# Designing a minibinder against a Flavobacterium Hsp20 protein

A surface that mixes greasy side chains with polar groups poses a double problem: a binder has to cover the first without stranding the second away from water. This site, on an Hsp20/alpha crystallin family protein from Flavobacterium, is such a mixture. Its strands carry isoleucine, leucine and phenylalanine, with histidines among them and charged loops nearby.

Target sequence: MTSKISLLEEENKLLKDSIKRNAENFLHSLHLIGIPHSKISKVGRNDSIAVLVHPFDIKLPEYEIYKIENNKKIKIENNNSTFFNYKFKPKSINDNRIKLVIKIPEKNKFVEINGDITIDIEN

Starting minibinder, 63 residues: GEYPQPFEIILPNGTILRQNYSYSPPPSLEKSVELEIRHEGITSKLYVYLEDGEVKFRYERLN

Backbone model:
């Protein structure tokens, strides 16, 4: 009787650990898909990129959106869906690389998902 | 587990993108976009388009 209880308790612990690992793996498996509104953006013109968080059929906690400029994270906004528009205005034809990070809370830390999008820009 | 997990986007012209999405040559919402996405044995199709200036999307699992 005692040995059966001990085996069930160990099996329960292993199942709980597996569920926890699967949840962490799932958050790290998220990806950003960026689709520009325009085929070619213009210097000085406001534009947007539709940003989707894949997989799409999920419930996300409120997460933070950052852009990376000069190796610094600059907070843009919070979001809780698998979609947001990233608005931008190119400063030059070389201002064509958009680096985004979303920070999703997980317990007492964050999981970071990076996006790196290159667009075409003209004068 | 290894991080990040395998992730593939198949463009309409057959080009396969792996890892974080990198855009060259870009699809854009000037036309509707159809992507096939493969991740962890799941294959899905994603449609993204503009309707009255608003981004709309739908997706379906193929397997």

The structures and binding effects described here may be plausible, but all are computed and none is measured. Each design adds mutations to the template, meaning the best binder so far, and is compared with it. Mutations always refer to the binder.

## The histidine-bearing edges

The first design, F7M+E30R, ranks far worse than the starting template. In that template, binder F7 lies against target H31, I33 and H54. Binder E30 pairs its backbone with target H37, rests against S38 and K39, and hydrogen-bonds to the backbone of K39. The mutant cannot be placed reliably, so its contacts are unknown. An arginine near the target's lysine might be repelled, but either mutation could be responsible.

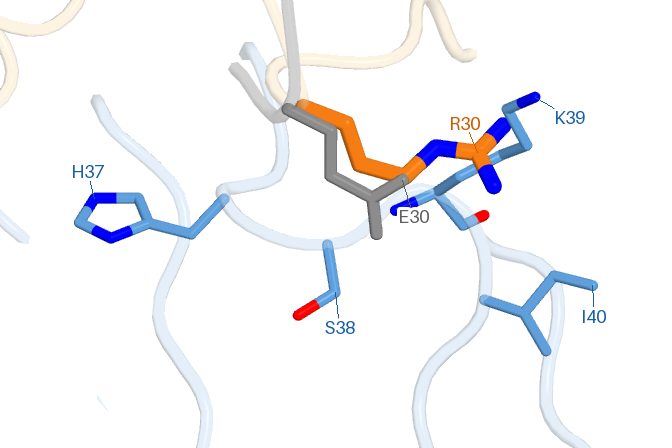
E30R overlaid on the template's pose near target H37, S38 and K39, with the old side chain gray, the new one orange and the target blue. Dashes in these pictures mark polar contacts in a single prediction; the text follows the consensus of the predictions, so the two can differ.

F7P alone leaves the modelled interface about the same, and the template stays. The proline keeps target H31 but no longer reaches I33 or H54, while binder P4 picks up target S29. The large ring therefore seems dispensable, which shifts suspicion for the previous result toward E30R without proving it.

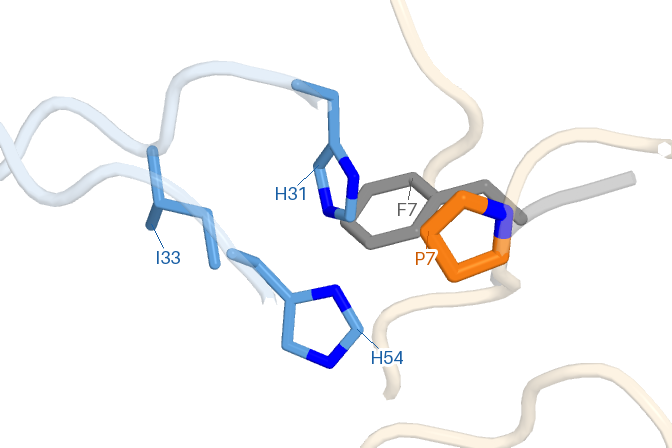
F7P beside target H31, I33 and H54.

## The nonpolar face and its borders

With P26Y+V55Q, the modelled interface deteriorates sharply. Binder P26 only grazes target K39 and D120, whereas binder V55 sits against target A50 and F83. No dependable complex emerges for the mutant. Glutamine would bring a polar amide to a greasy patch, and tyrosine would add bulk while removing proline's restraint on the loop. These effects cannot be separated here.

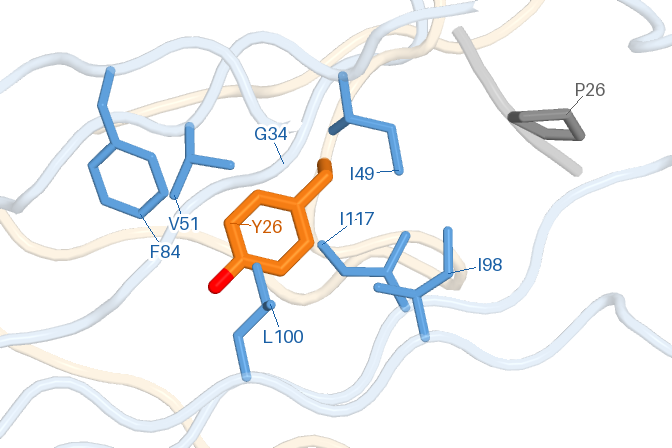
P26Y superimposed on the template's pose, with target G34, I49, V51, F84 and I117 among the residues shown.

Y3R+V48Y also has a strongly negative predicted effect. In the template, binder Y3 touches target N25 and binder V48 meets target I35, a snug pairing of branched hydrocarbons. The mutant's position is uncertain. A tyrosine may be too large for the valine's space, although the change at position 3 could contribute too.

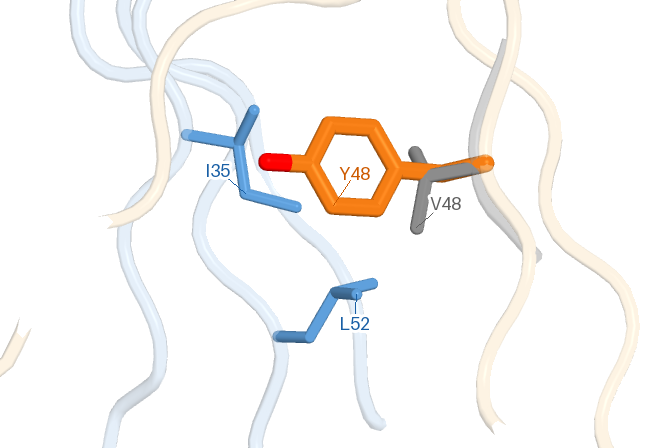
V48Y laid onto the template's pose next to target I35 and L52.

L46S ranks far worse on its own. Binder L46 nestles against target L52 and F56, and with serine there the complex loses any well-defined arrangement. A short, polar side chain probably leaves those hydrophobic residues poorly covered.

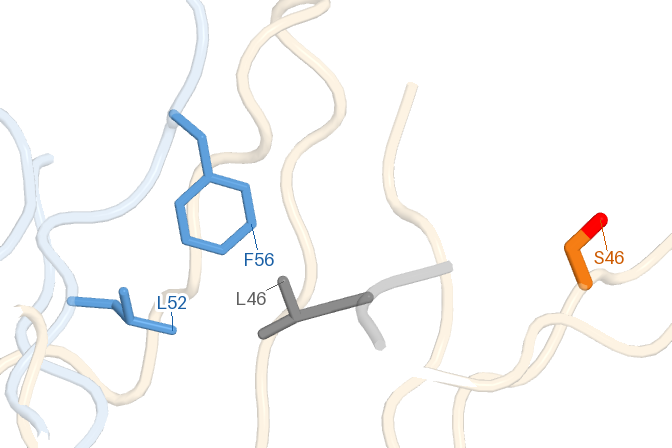
L46S placed in the template's pose beside target L52 and F56.

The predicted effect of L50Y is likewise large and negative. Binder L50 has no persistent contact with the target, and the mutant gives no trustworthy pose, so contacts do not explain the result. The leucine may help support the binder's own shape.

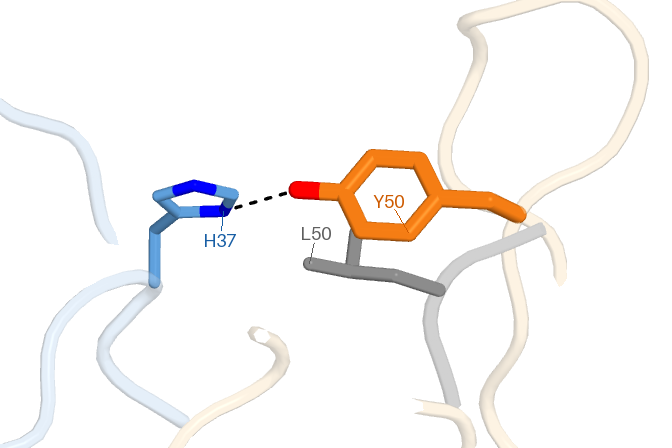
L50Y near target H37.

For P27R+V48F, the modelled interface again deteriorates greatly, with no reliable placement. In the template, binder P27 merely brushes target I35 and P36, while binder V48 lies against target I35. Both aromatic replacements at position 48 thus accompany a large decline. Crowding would fit, since phenylalanine lacks tyrosine's hydroxyl but is nearly as big, yet each came with a second mutation.

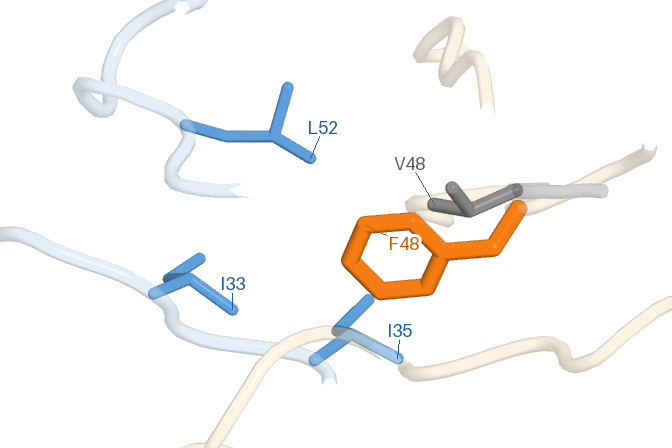
V48F overlaid on the template's pose by target I33, I35 and L52.

Y59T ranks far below the template. Binder Y59 lies along target F56 and D57 and hydrogen-bonds to the backbone of D57. The threonine version cannot be positioned with confidence. Threonine keeps a hydroxyl, but it probably lacks the reach and broad surface of the ring.

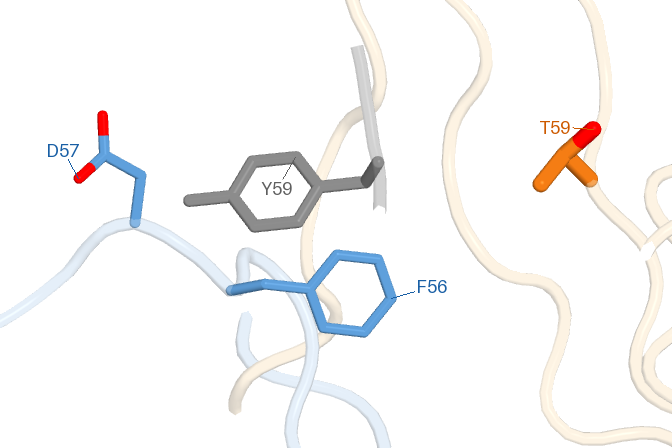
Y59T superimposed on the template's pose at target F56 and D57.

## The loop around target H37

S22A+L29Y has a strongly negative predicted effect. Binder S22 makes only glancing contact with target D116. Binder L29 does more, fitting against target I35 and H37 and forming a backbone hydrogen bond with P36. The mutant has no settled pose. A bulkier tyrosine could push the loop out of alignment, though loss of the serine hydroxyl cannot be ruled out as a cause.

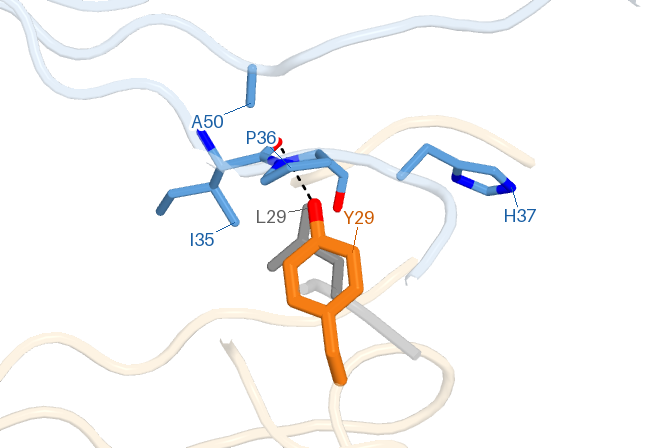
L29Y among target I35, P36, H37 and A50.

The next design, E30P+I37V, ranks far worse and leaves the binding arrangement unresolved. Proline has no backbone NH to donate, so it could disrupt the pairing of binder E30 with the target's H37 to K39 loop. Valine, one carbon smaller than isoleucine, could loosen the contact of binder I37 with target H54 and F56. Either or both may matter, and the starting binder remains the template.

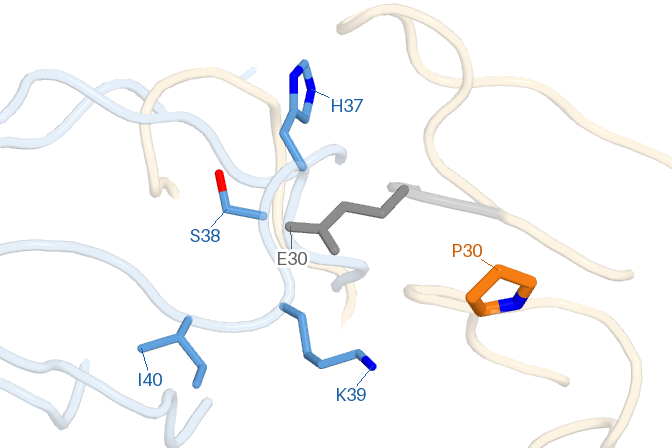
E30P laid onto the template's pose along target H37, S38, K39 and I40.

## Around target H54 and F56

With F7L+P25V, the modelled interface improves, and this design becomes the template. Binder L7 meets the same target residues as the phenylalanine, H31, I33 and H54, so a nonaromatic side chain can serve here. Binder V25 lightly touches target K39, where the proline had no lasting contact, and binder V33 loses target I35. These small shifts do not explain the gain. Replacing proline frees a backbone NH and may let the loop settle differently, but neither mutation can take the credit alone.

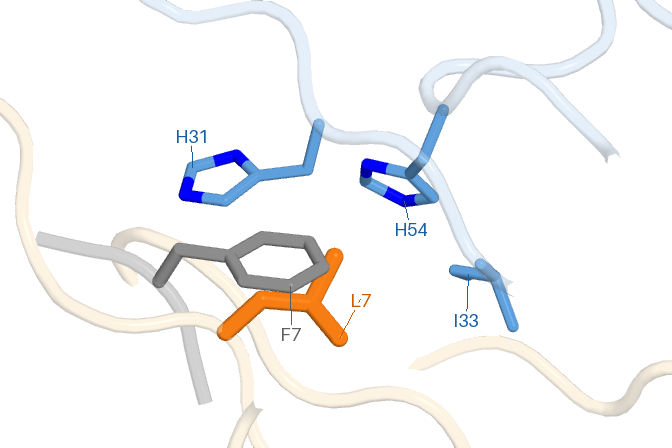
F7L against target H31, I33 and H54.

Y59L ranks far worse than this new template. Leucine still touches target F56 but gives up the tyrosine's contact with D57. Taken with Y59T, this suggests that neither a small hydroxyl-bearing residue nor a purely greasy one is enough. Tyrosine, a long ring with a polar tip, can span both the aromatic residue and its acidic neighbor.

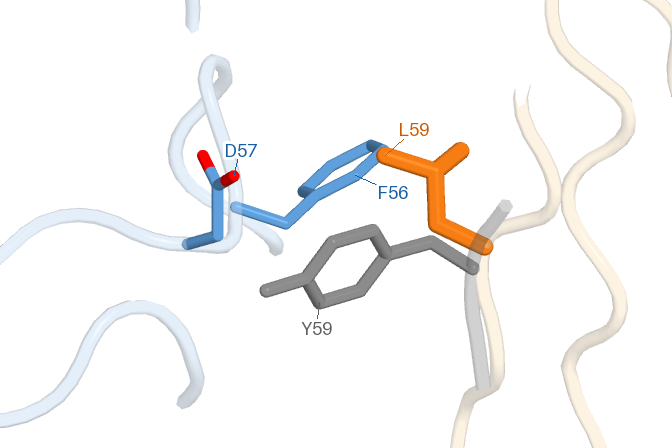
Y59L beside target F56 and D57.

The predicted effect of E30K+H39N is negative, and the template is kept. Binder K30 loses the glutamate's steady contacts, including the hydrogen bonds to the backbones of target H37 and K39. Binder H39 had rested against target H31 and H54, whereas the asparagine hydrogen-bonds to target H31 and the backbone of S29. Elsewhere, binder S44 reaches target F56 and binder R61 forms a salt bridge with target D57, while binder L7 loses target H54. The new polar contacts apparently do not make up for the losses. Every replacement of binder E30 has accompanied a decline, although none was made alone.

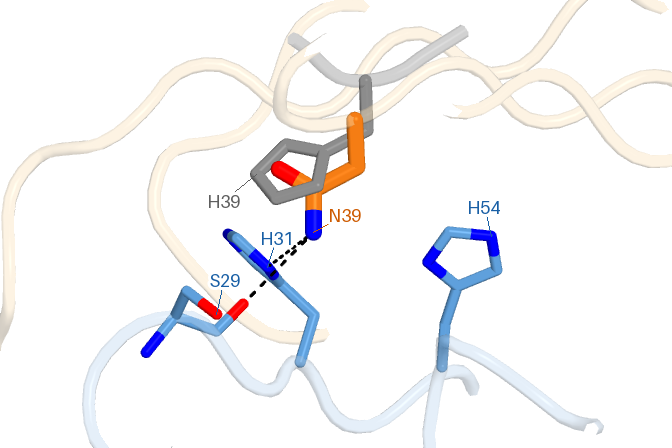
H39N near target S29, H31 and H54.

## Along the target strand from L32 to P36

P27R by itself ranks far better and becomes the template. Like the proline, the arginine only skims target I35 and P36. The gains appear elsewhere: binder Y23 meets target I33, binder S28 meets target P36, and binder V33 regains target I35. Removing the rigid proline may let the surrounding chain lie closer to the target, and no contact points to a role for the charge. This result also makes V48F the likelier cause of the decline with P27R+V48F, though that design used an earlier template.

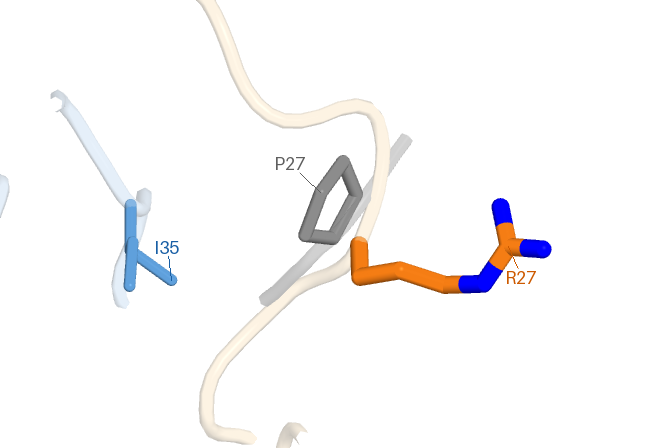
P27R next to target I35.

With S24F, the modelled interface deteriorates sharply. Binder S24 hydrogen-bonds to the backbone of target T118. Phenylalanine trades that bond for nonpolar contact with target P36, I117 and I119. Binder L7 also picks up target I33, which it was not steadily touching in this template, but binder S28 loses its hydrogen bond to the backbone of target K39. More hydrophobic contact need not be better: the ring may wedge the neighboring loop away from its polar partners.

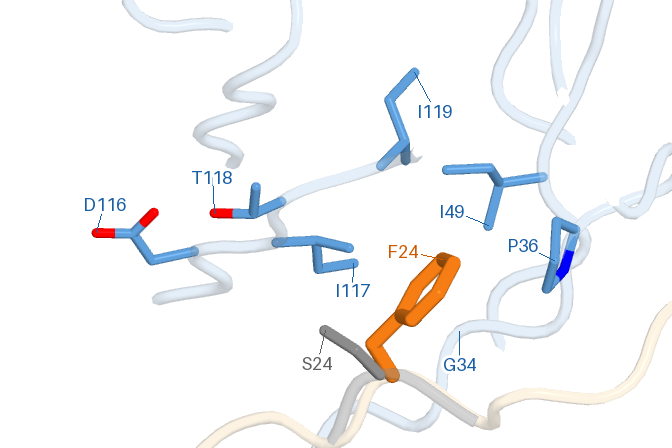
S24F among target G34, P36, I117, T118 and I119.

N20R+Y21K has a positive predicted effect and is carried forward. Binder R20 has no stable target contact, giving up the backbone hydrogen bond that asparagine made to target H31. Binder K21 keeps the tyrosine's backbone pairing with target L32 and adds hydrogen bonds to the backbones of target H28 and L30. Binder L7 gains target I33 as well. Lysine's long, flexible side chain suits exposed backbone carbonyls, which may explain the improvement, but the two mutations were not separated.

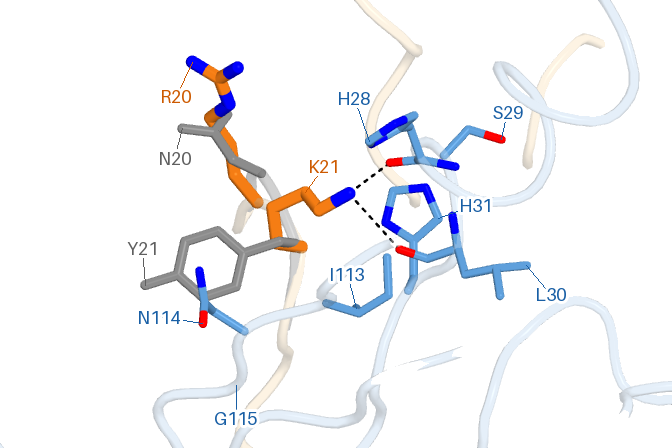
Y21K and N20R near target H28, S29, L30, H31 and N114.

## The whole interface

This last design is the best overall. It combines F7L, N20R, Y21K, P25V and P27R, ranks far better than the starting binder, and has a confidently predicted interface.

Final sequence: GEYPQPLEIILPNGTILRQRKSYSVPRSLEKSVELEIRHEGITSKLYVYLEDGEVKFRYERLN

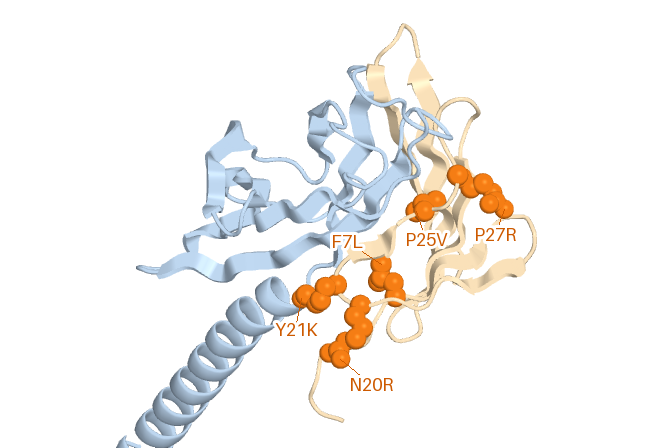
The final complex, with the target pale blue, the binder pale orange and the side chains that differ from the start as orange spheres.

The predictions favor a binder that covers the target's nonpolar face with well-fitted hydrophobic side chains. Binder L46 lies against target L52 and F56, and binder Y59 spans target F56 and D57. These have the most direct support, since single replacements at either position rank far worse. Binder L29, V33 and V48 gather around target I35, binder I37 meets target F56, and binder V55 and F57 cover target F83. Aromatic bulk at binder positions 29 and 48 and a polar residue at 55 look unfavorable, though that evidence comes from paired mutations. Binder L50 is worth keeping despite its lack of contact, while position 7 is more forgiving.

The predictions also favor satisfying the target's exposed backbone. In the final model, binder K21, Y23 and V25 pair with target L32 and G34, binder S22 and S24 hydrogen-bond to the backbones of target D116 and T118, and binder S28, L29 and E30 hold the target from P36 to K39. This stretch appears to want a long hydrogen-bond donor at binder position 21, a small polar side chain at 24 and glutamate at 30. What it appears to disfavor is a large ring at 24, or prolines at 27 and possibly 25 that keep the chain from lying along the target.